# Side-chain replacements in a minibinder against RsfS

The target was the ribosomal silencing factor RsfS from a Lentisphaerota bacterium.

Target sequence: MRSIFTSTACIEREQEAIINTKERVNEVKVALEDKLAKDVTVWHVAEVSSVTDYYIVASGTSGPHLKALLTGLQQHMKAKGEVAARTSGMADSGWVIIDFVDVVVHIFAPEEREYYNIEDLWVGAKVAE

Starting binder sequence: MSEKSFEKLEEKARKLIEEYKEAKREGEPSASDKAYKLRLLALLFYLTYPSEIVEEIREVLKQ

Structure prediction before any mutation:
């Protein structure tokens, strides 16, 4: 039994490193807007998903713009101590998903956004600004 | 949360699965883009409303 005035360590609930979900949503929005994303929408999906709480959907205007949005978002969030759990997709394919666990970001080219129409899955879940 | 909207997206994914299988069997260059889109769809389903289609996509892409 090592130093159990470790009673603090045994409790563990005294340590807090809190990045709240709404702050994470805001930082993602800021990063996307800084790179001139189009039509940024936020969806609170906790009632239809057991995996994440928010989707954020945005459009870029070209492959290079999608790449700038992706890299800008990654750099911005990394500077805030947020590393994506996964990134799937490439800007040249017209669809990228960046997963921050409780916030998932979709960046689309306009034609891909219209074709998949994923926001239709969450009618009524849109967050008012 | 619309079952109809989810079913439409699932139908698009199943159509893409078949197109991928055909493109792969024929050795078409488009097979890689189709596989790519299937991975994104699987991730979307996993992160939104997990269903059997996620495993179907994974099996198809694994060979």
């Amino acid at each position: 039994m090592r130093s159990i005035f470790t009673s603090t360590a045994c409790i563990e609930r005294e340590q807090e490193a809190i990045i709240n979900t709404k702050e994470r949503v805001n930082e993602v929005k800021v990063a996307l807007e800084d790179k001139l994303a189009k039509d940024v929408t936020v969806w609170h999906v906790a009632e239809v998903s057991s995996v994440t709480d928010y989707y954020i959907v945005a459009s870029g205007t070209s492959g290079p713009h999608l790449k700038a949005l992706l890299t800008g978002l990654q750099q911005h969030m990394k500077a805030k101590g947020e590393v994506a759990a996964r990134t799937s997709g490439m800007a040249d394919s017209g669809w990228v998903i960046i997963d921050f666990v409780d916030v998932v970001v979709h960046i689309f080219a306009p034609e891909e956004r219209e074709y998949y129409n994923i926001e239709d899955l969450w009618v009524g879940a849109k967050v008012a600004e | 949360m619309s079952e109809k909207s989810f079913e439409k997206l699932e139908e698009k994914a199943r159509k893409l699965i078949e197109e991928y299988k055909e493109a792969k069997r024929e050795g078409e260059p488009s097979a890689s883009d189709k596989a790519y889109k299937l991975r994104l769809l699987a991730l979307l389903f996993y992160l939104t409303y997990p269903s059997e289609i996620v495993e179907e996509i994974r099996e198809v892409l694994k060979q």

All structures and outcomes here were computed predictions, and none was measured in an assay.

## 1. E55R

E55R was likely a setback relative to the starting design, which remained the current lead. Binder E55, in helix 3, had no lasting contact with the target, and the candidate could not be placed reliably, so contacts did not explain the cost of this charge reversal.

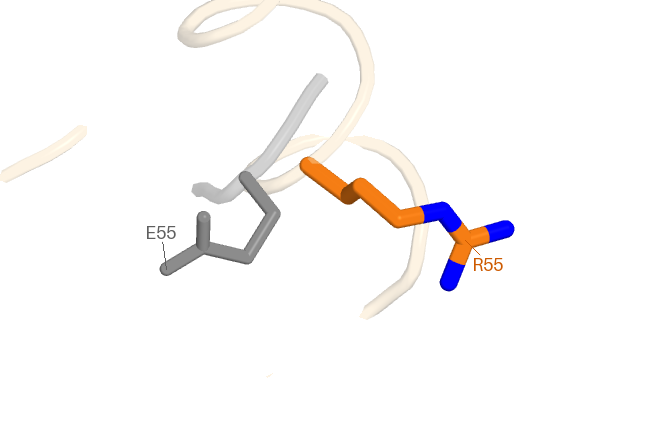
E55R, with no target residue near enough to draw; close-ups show old side chains in gray, new ones in orange and target residues in blue. Dashes in these pictures mark polar contacts in a single prediction; a bond that most other predictions lack is treated as absent in the text.

## 2. L47V

With L47V, affinity was predicted to hold steady, and the lead was unchanged. In helix 2, L47 had rested against target V51, Y55 and V104, with backbone hydrogen bonds to S49 and Y55. The shorter valine kept only V51, suggesting that the other contacts contributed little.

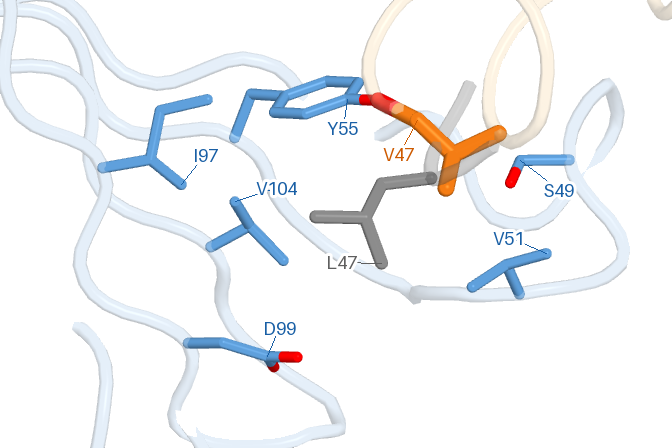
L47V beside target S49, V51, Y55 and V104.

## 3. S2I

The modelled interface with S2I was about equal to that of the current lead, which was kept. S2, ahead of helix 1, had only grazed target D120 and L121. The candidate's placement was uncertain, leaving any hydrophobic contact by isoleucine unknown.

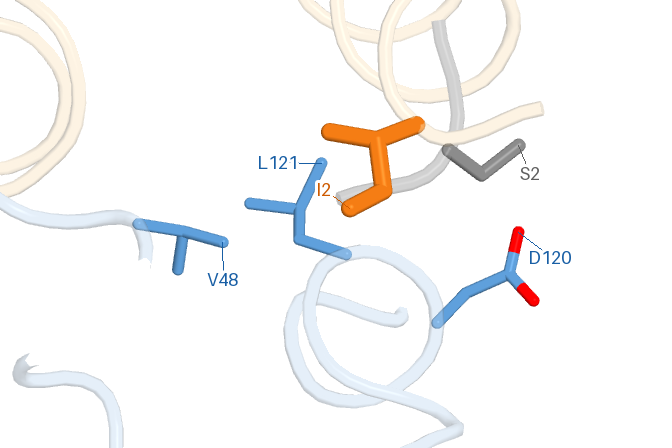
S2I near target V48, D120 and L121.

## 4. K12F, Y49H and P50R

Together, K12F, Y49H and P50R were a predicted setback and were dropped. In helix 1, K12 had lain against target Y115 and hydrogen-bonded to its backbone, which a phenylalanine side chain cannot do. Binder loop residues Y49 and P50 had no stable contacts. No dependable pose emerged, and no single replacement could be blamed.

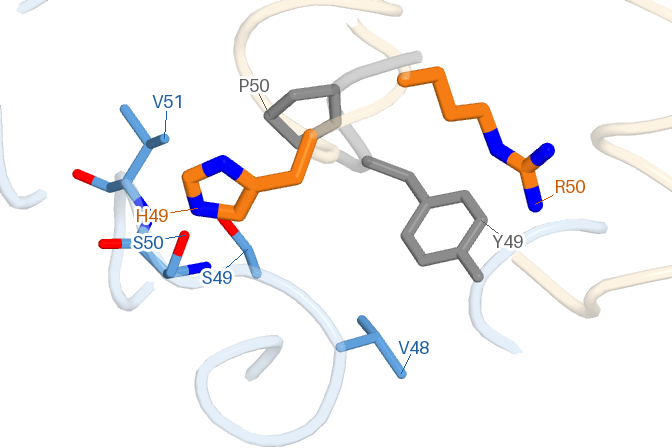
Y49H and P50R overlaid on the earlier design's pose, near target V48, S49, S50 and V51.

## 5. Y36H

Y36H left the expected affinity about the same and was not adopted. Histidine lay against target M90 as tyrosine had, so either ring apparently suited this helix 2 position. Binder K37 also gained contact with target Y116.

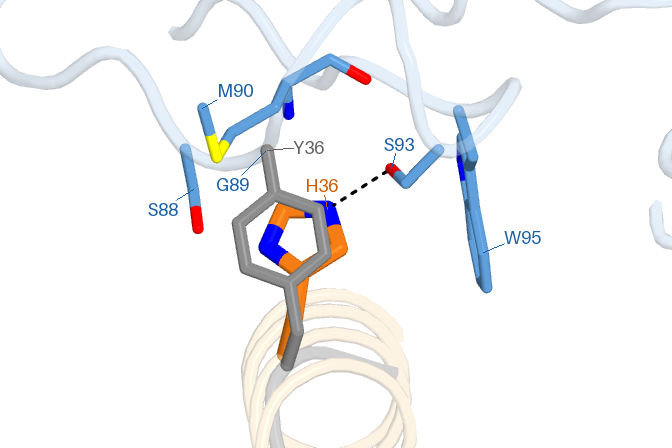
Y36H beside target G89, M90 and S93.

## 6. R58E

R58E gave a better predicted interface and became the current lead. Neither side chain at this helix 3 position engaged the target steadily. Binder K37 reached target Y116, but it had done so in candidate 5 without benefit, so the contacts left the gain unexplained.

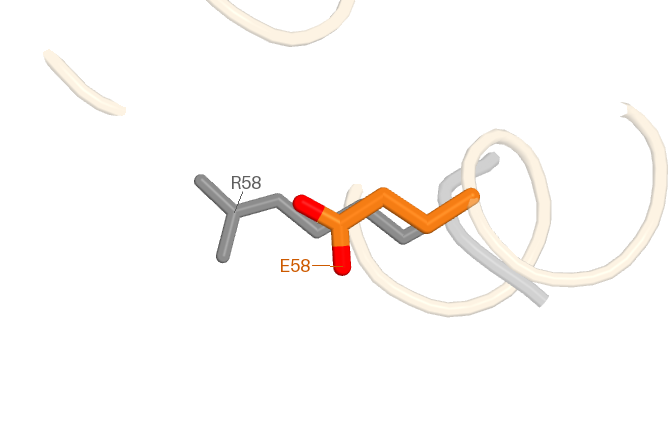
R58E, with no target residue close enough to appear.

## 7. S2N, D33P and K37H

The combination of S2N, D33P and K37H was likely an improvement, and all three were carried forward. Where serine had barely reached, binder N2 lay against target L121 and formed a backbone-to-backbone hydrogen bond with it. In helix 2, P33 only brushed target S93, like the aspartate before it.

H37 gave up lysine's salt bridge to target E112, kept its contacts with S93 and Y116, and added packing against W95 and a hydrogen bond to Y116. A polar ring plausibly suited these aromatic neighbors, although no replacement was tested alone.

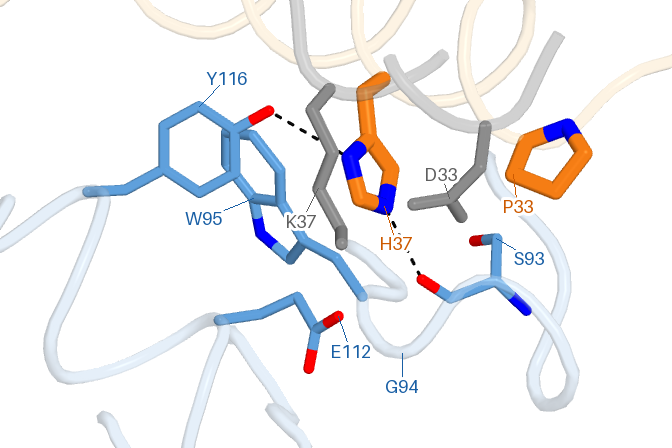
K37H and D33P beside target S93, W95, E112 and Y116.

## 8. Y46A

Predicted affinity held steady with Y46A, and the lead stayed in place. Binder Y46, in helix 2, had no persistent target contact, and alanine merely grazed target V51. The ring appeared dispensable.

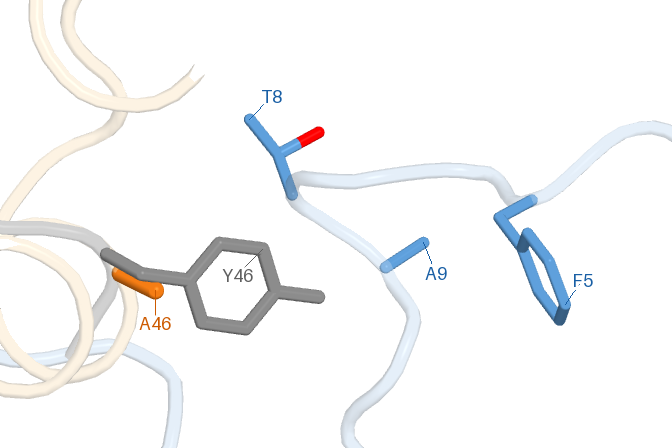
Y46A near target F5, T8 and A9.

## 9. N2P, L47I and E58S

With N2P, L47I and E58S, the computed interface roughly matched the current lead's, and none was retained. P2 lost asparagine's contacts with target L121. I47 kept target V51 but lost V104 and the backbone bond to S49, while S58 stayed away from the target. Binder L43 also lost target R86 and I97. These losses were tolerated or offset one another.

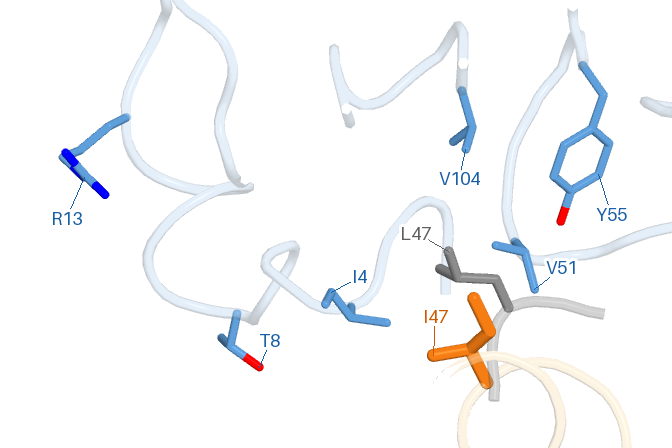
L47I near target V51, Y55 and V104.

## 10. L40A

L40A was predicted to be a large improvement and became the current lead. In helix 2, leucine had pressed against target S88, G89, W95 and I97. Alanine kept W95 and I97, and the backbones of binder A40 and R39 both gained hydrogen bonds to target S88. Binder L43 now touched S88 too, although H37 lost target W95. The smaller side chain probably let the helix settle closer to the target's strands.

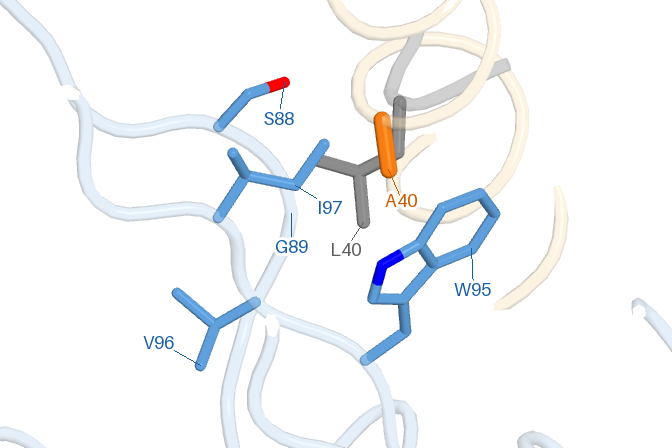
L40A against target S88, G89, W95 and I97.

## 11. L9V, Y36H and A40Q

With L9V, Y36H and A40Q, expected affinity fell sharply, and the candidate was discarded. In helix 1, V9 touched target L121, where leucine had skimmed Y116, I118 and L121. H36 kept target M90 and exchanged G89 for S93. Q40 hydrogen-bonded to target S88, G89 and W95, but binder R39 and L43 lost their links to S88.

Renewed bulk at position 40 may have undone the close fit despite the added bonds. Y36H alone had been neutral earlier, but the effects of L9V and A40Q could not be separated.

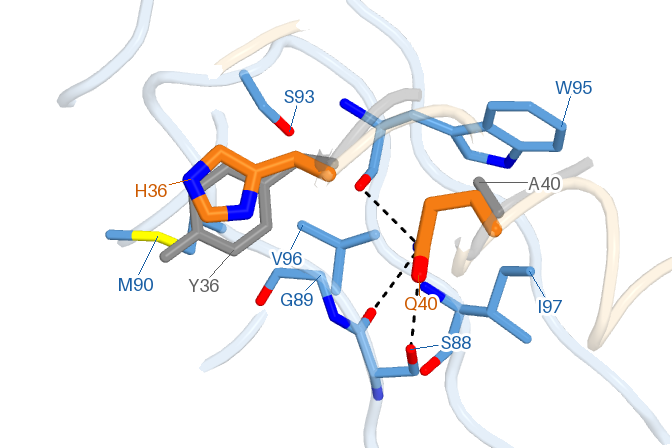
A40Q and Y36H beside target S88, G89, M90, S93, W95 and I97.

## 12. L43Y, Y46A and Y49G

L43Y, Y46A and Y49G produced a better modelled interface and formed the new lead. In helix 2, Y43 kept leucine's packing against target R86, S88 and I97 and extended to D99, forming a hydrogen bond. Binder A46 and G49 had no steady contacts. Binder L9 gained target Y116 and P33 gained S93, while A40, L47 and T48 each lost a hydrogen bond.

Tyrosine offers both a broad packing face and a hydroxyl for an acidic partner, making it a plausible contributor, but its share of the gain was not isolated.

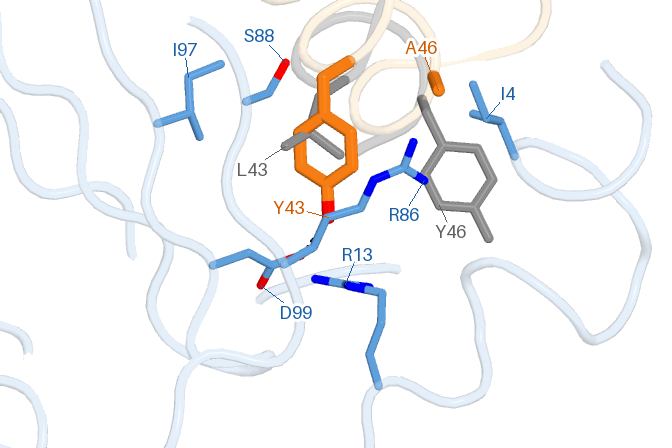
L43Y and Y46A near target R86, S88, I97 and D99.

## 13. L9Y

L9Y was likely a major setback and was rejected. Leucine had rested on target Y116, whereas tyrosine also reached I118 and L121 and hydrogen-bonded to the backbones of Y116 and N117. However, binder N2 lost target L121, and binder S5 no longer packed against target D120. The larger ring may have levered the start of helix 1 out of position.

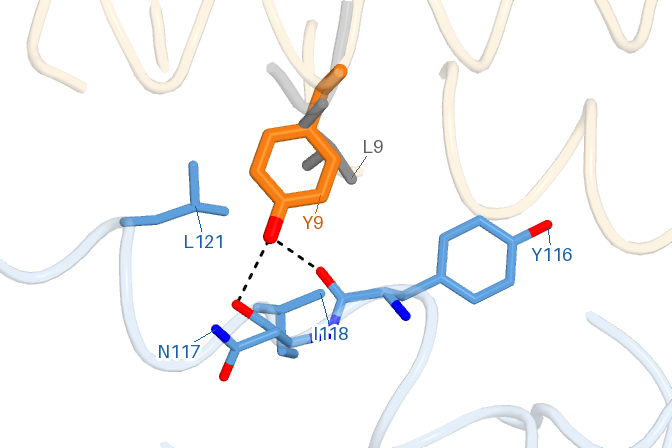
L9Y beside target Y116, N117, I118 and L121.

## 14. Y43N

Y43N lowered the predicted affinity substantially, so tyrosine stayed. Asparagine kept none of the contacts with target R86, S88, I97 and D99, and binder R39 lost its backbone bond to S88. New contacts by binder H37 and L44 did not compensate. Asparagine was presumably too short and polar to cover a surface that leucine and tyrosine had both reached.

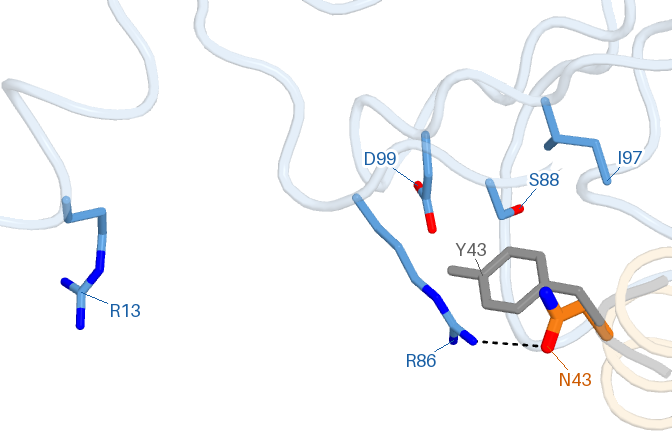
Y43N near target R86, S88, I97 and D99.

## 15. S5G, T48N and E55R

The predicted interface with S5G, T48N and E55R was worse than that of the current lead, which was retained. In helix 1, S5 had packed against target D120 and L121 and hydrogen-bonded to the D120 backbone. Glycine hardly reached either, although binder N2 picked up a bond to that backbone. N48 only brushed target Y55, and R55 made no stable contact. E55R had been unfavorable alone, so the loss could not be assigned to glycine.

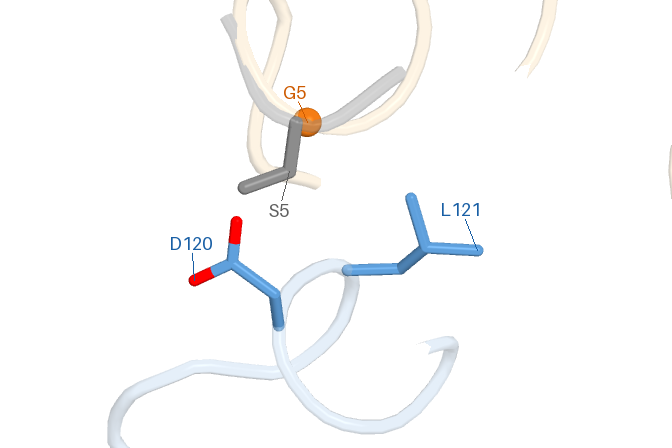
S5G beside target D120 and L121.

## 16. S5G, P50R and E58R

S5G, P50R and E58R together were a large predicted setback and were not kept. Glycine again removed the side chain facing target D120 and L121, while both arginines replaced binder residues without lasting contacts. E58R reversed an earlier favorable replacement. The complex was too uncertain to show which changes caused the loss.

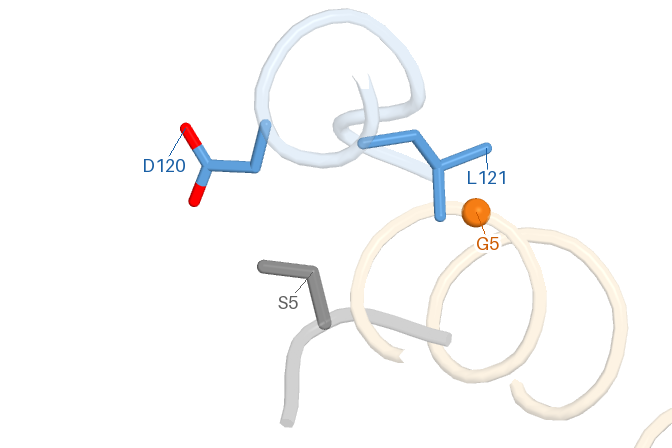
S5G superimposed on the earlier design's pose, beside target D120 and L121.

## Final design and target preferences

Candidate 12 was the best overall, with a confidently modelled interface and predicted binding far better than the start. It carried S2N, D33P, K37H, L40A, L43Y, Y46A, Y49G and R58E.

Final binder sequence: MNEKSFEKLEEKARKLIEEYKEAKREGEPSASPKAYHLRALAYLFALTGPSEIVEEIEEVLKQ

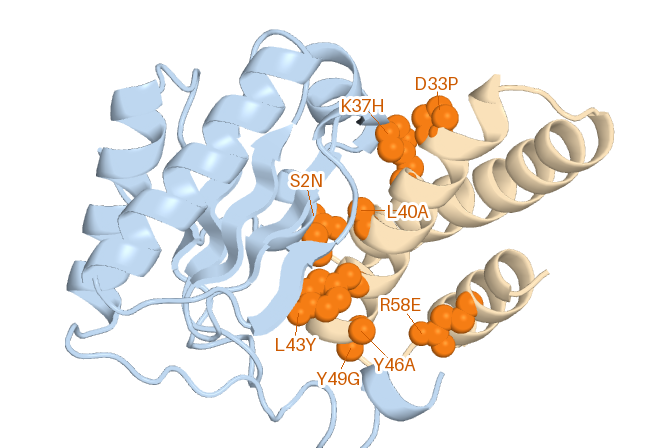
The final complex, with the target pale blue, the binder pale orange and side chains differing from the start shown as orange spheres.

The predictions favored a close fit of binder helix 2 against the target's strands. The clearest preferences were a small side chain at position 40, over target W95 and I97, and a large one at 43, where tyrosine spanned target R86, S88, I97 and D99. Binder L41 and L44, never varied, supplied hydrophobic packing around target W95. H37, introduced in a group, offered a polar ring to target S93 and Y116.

Along helix 1, the favored design kept a small polar S5 at target D120, a hydrophobic F6 at L121, a medium-sized L9 at Y116 and a hydrogen-bonding K12 at Y115. Binder positions 2, 36, 46 and 47 tolerated the alternatives tried.

The predictions argued against bulk at binder position 40, tyrosine at 9, asparagine at 43, and arginine at 55 or 58. S5G and P50R appeared only in unfavorable combinations. Extra hydrogen bonds did not ensure better predicted binding when neighboring residues lost their fit.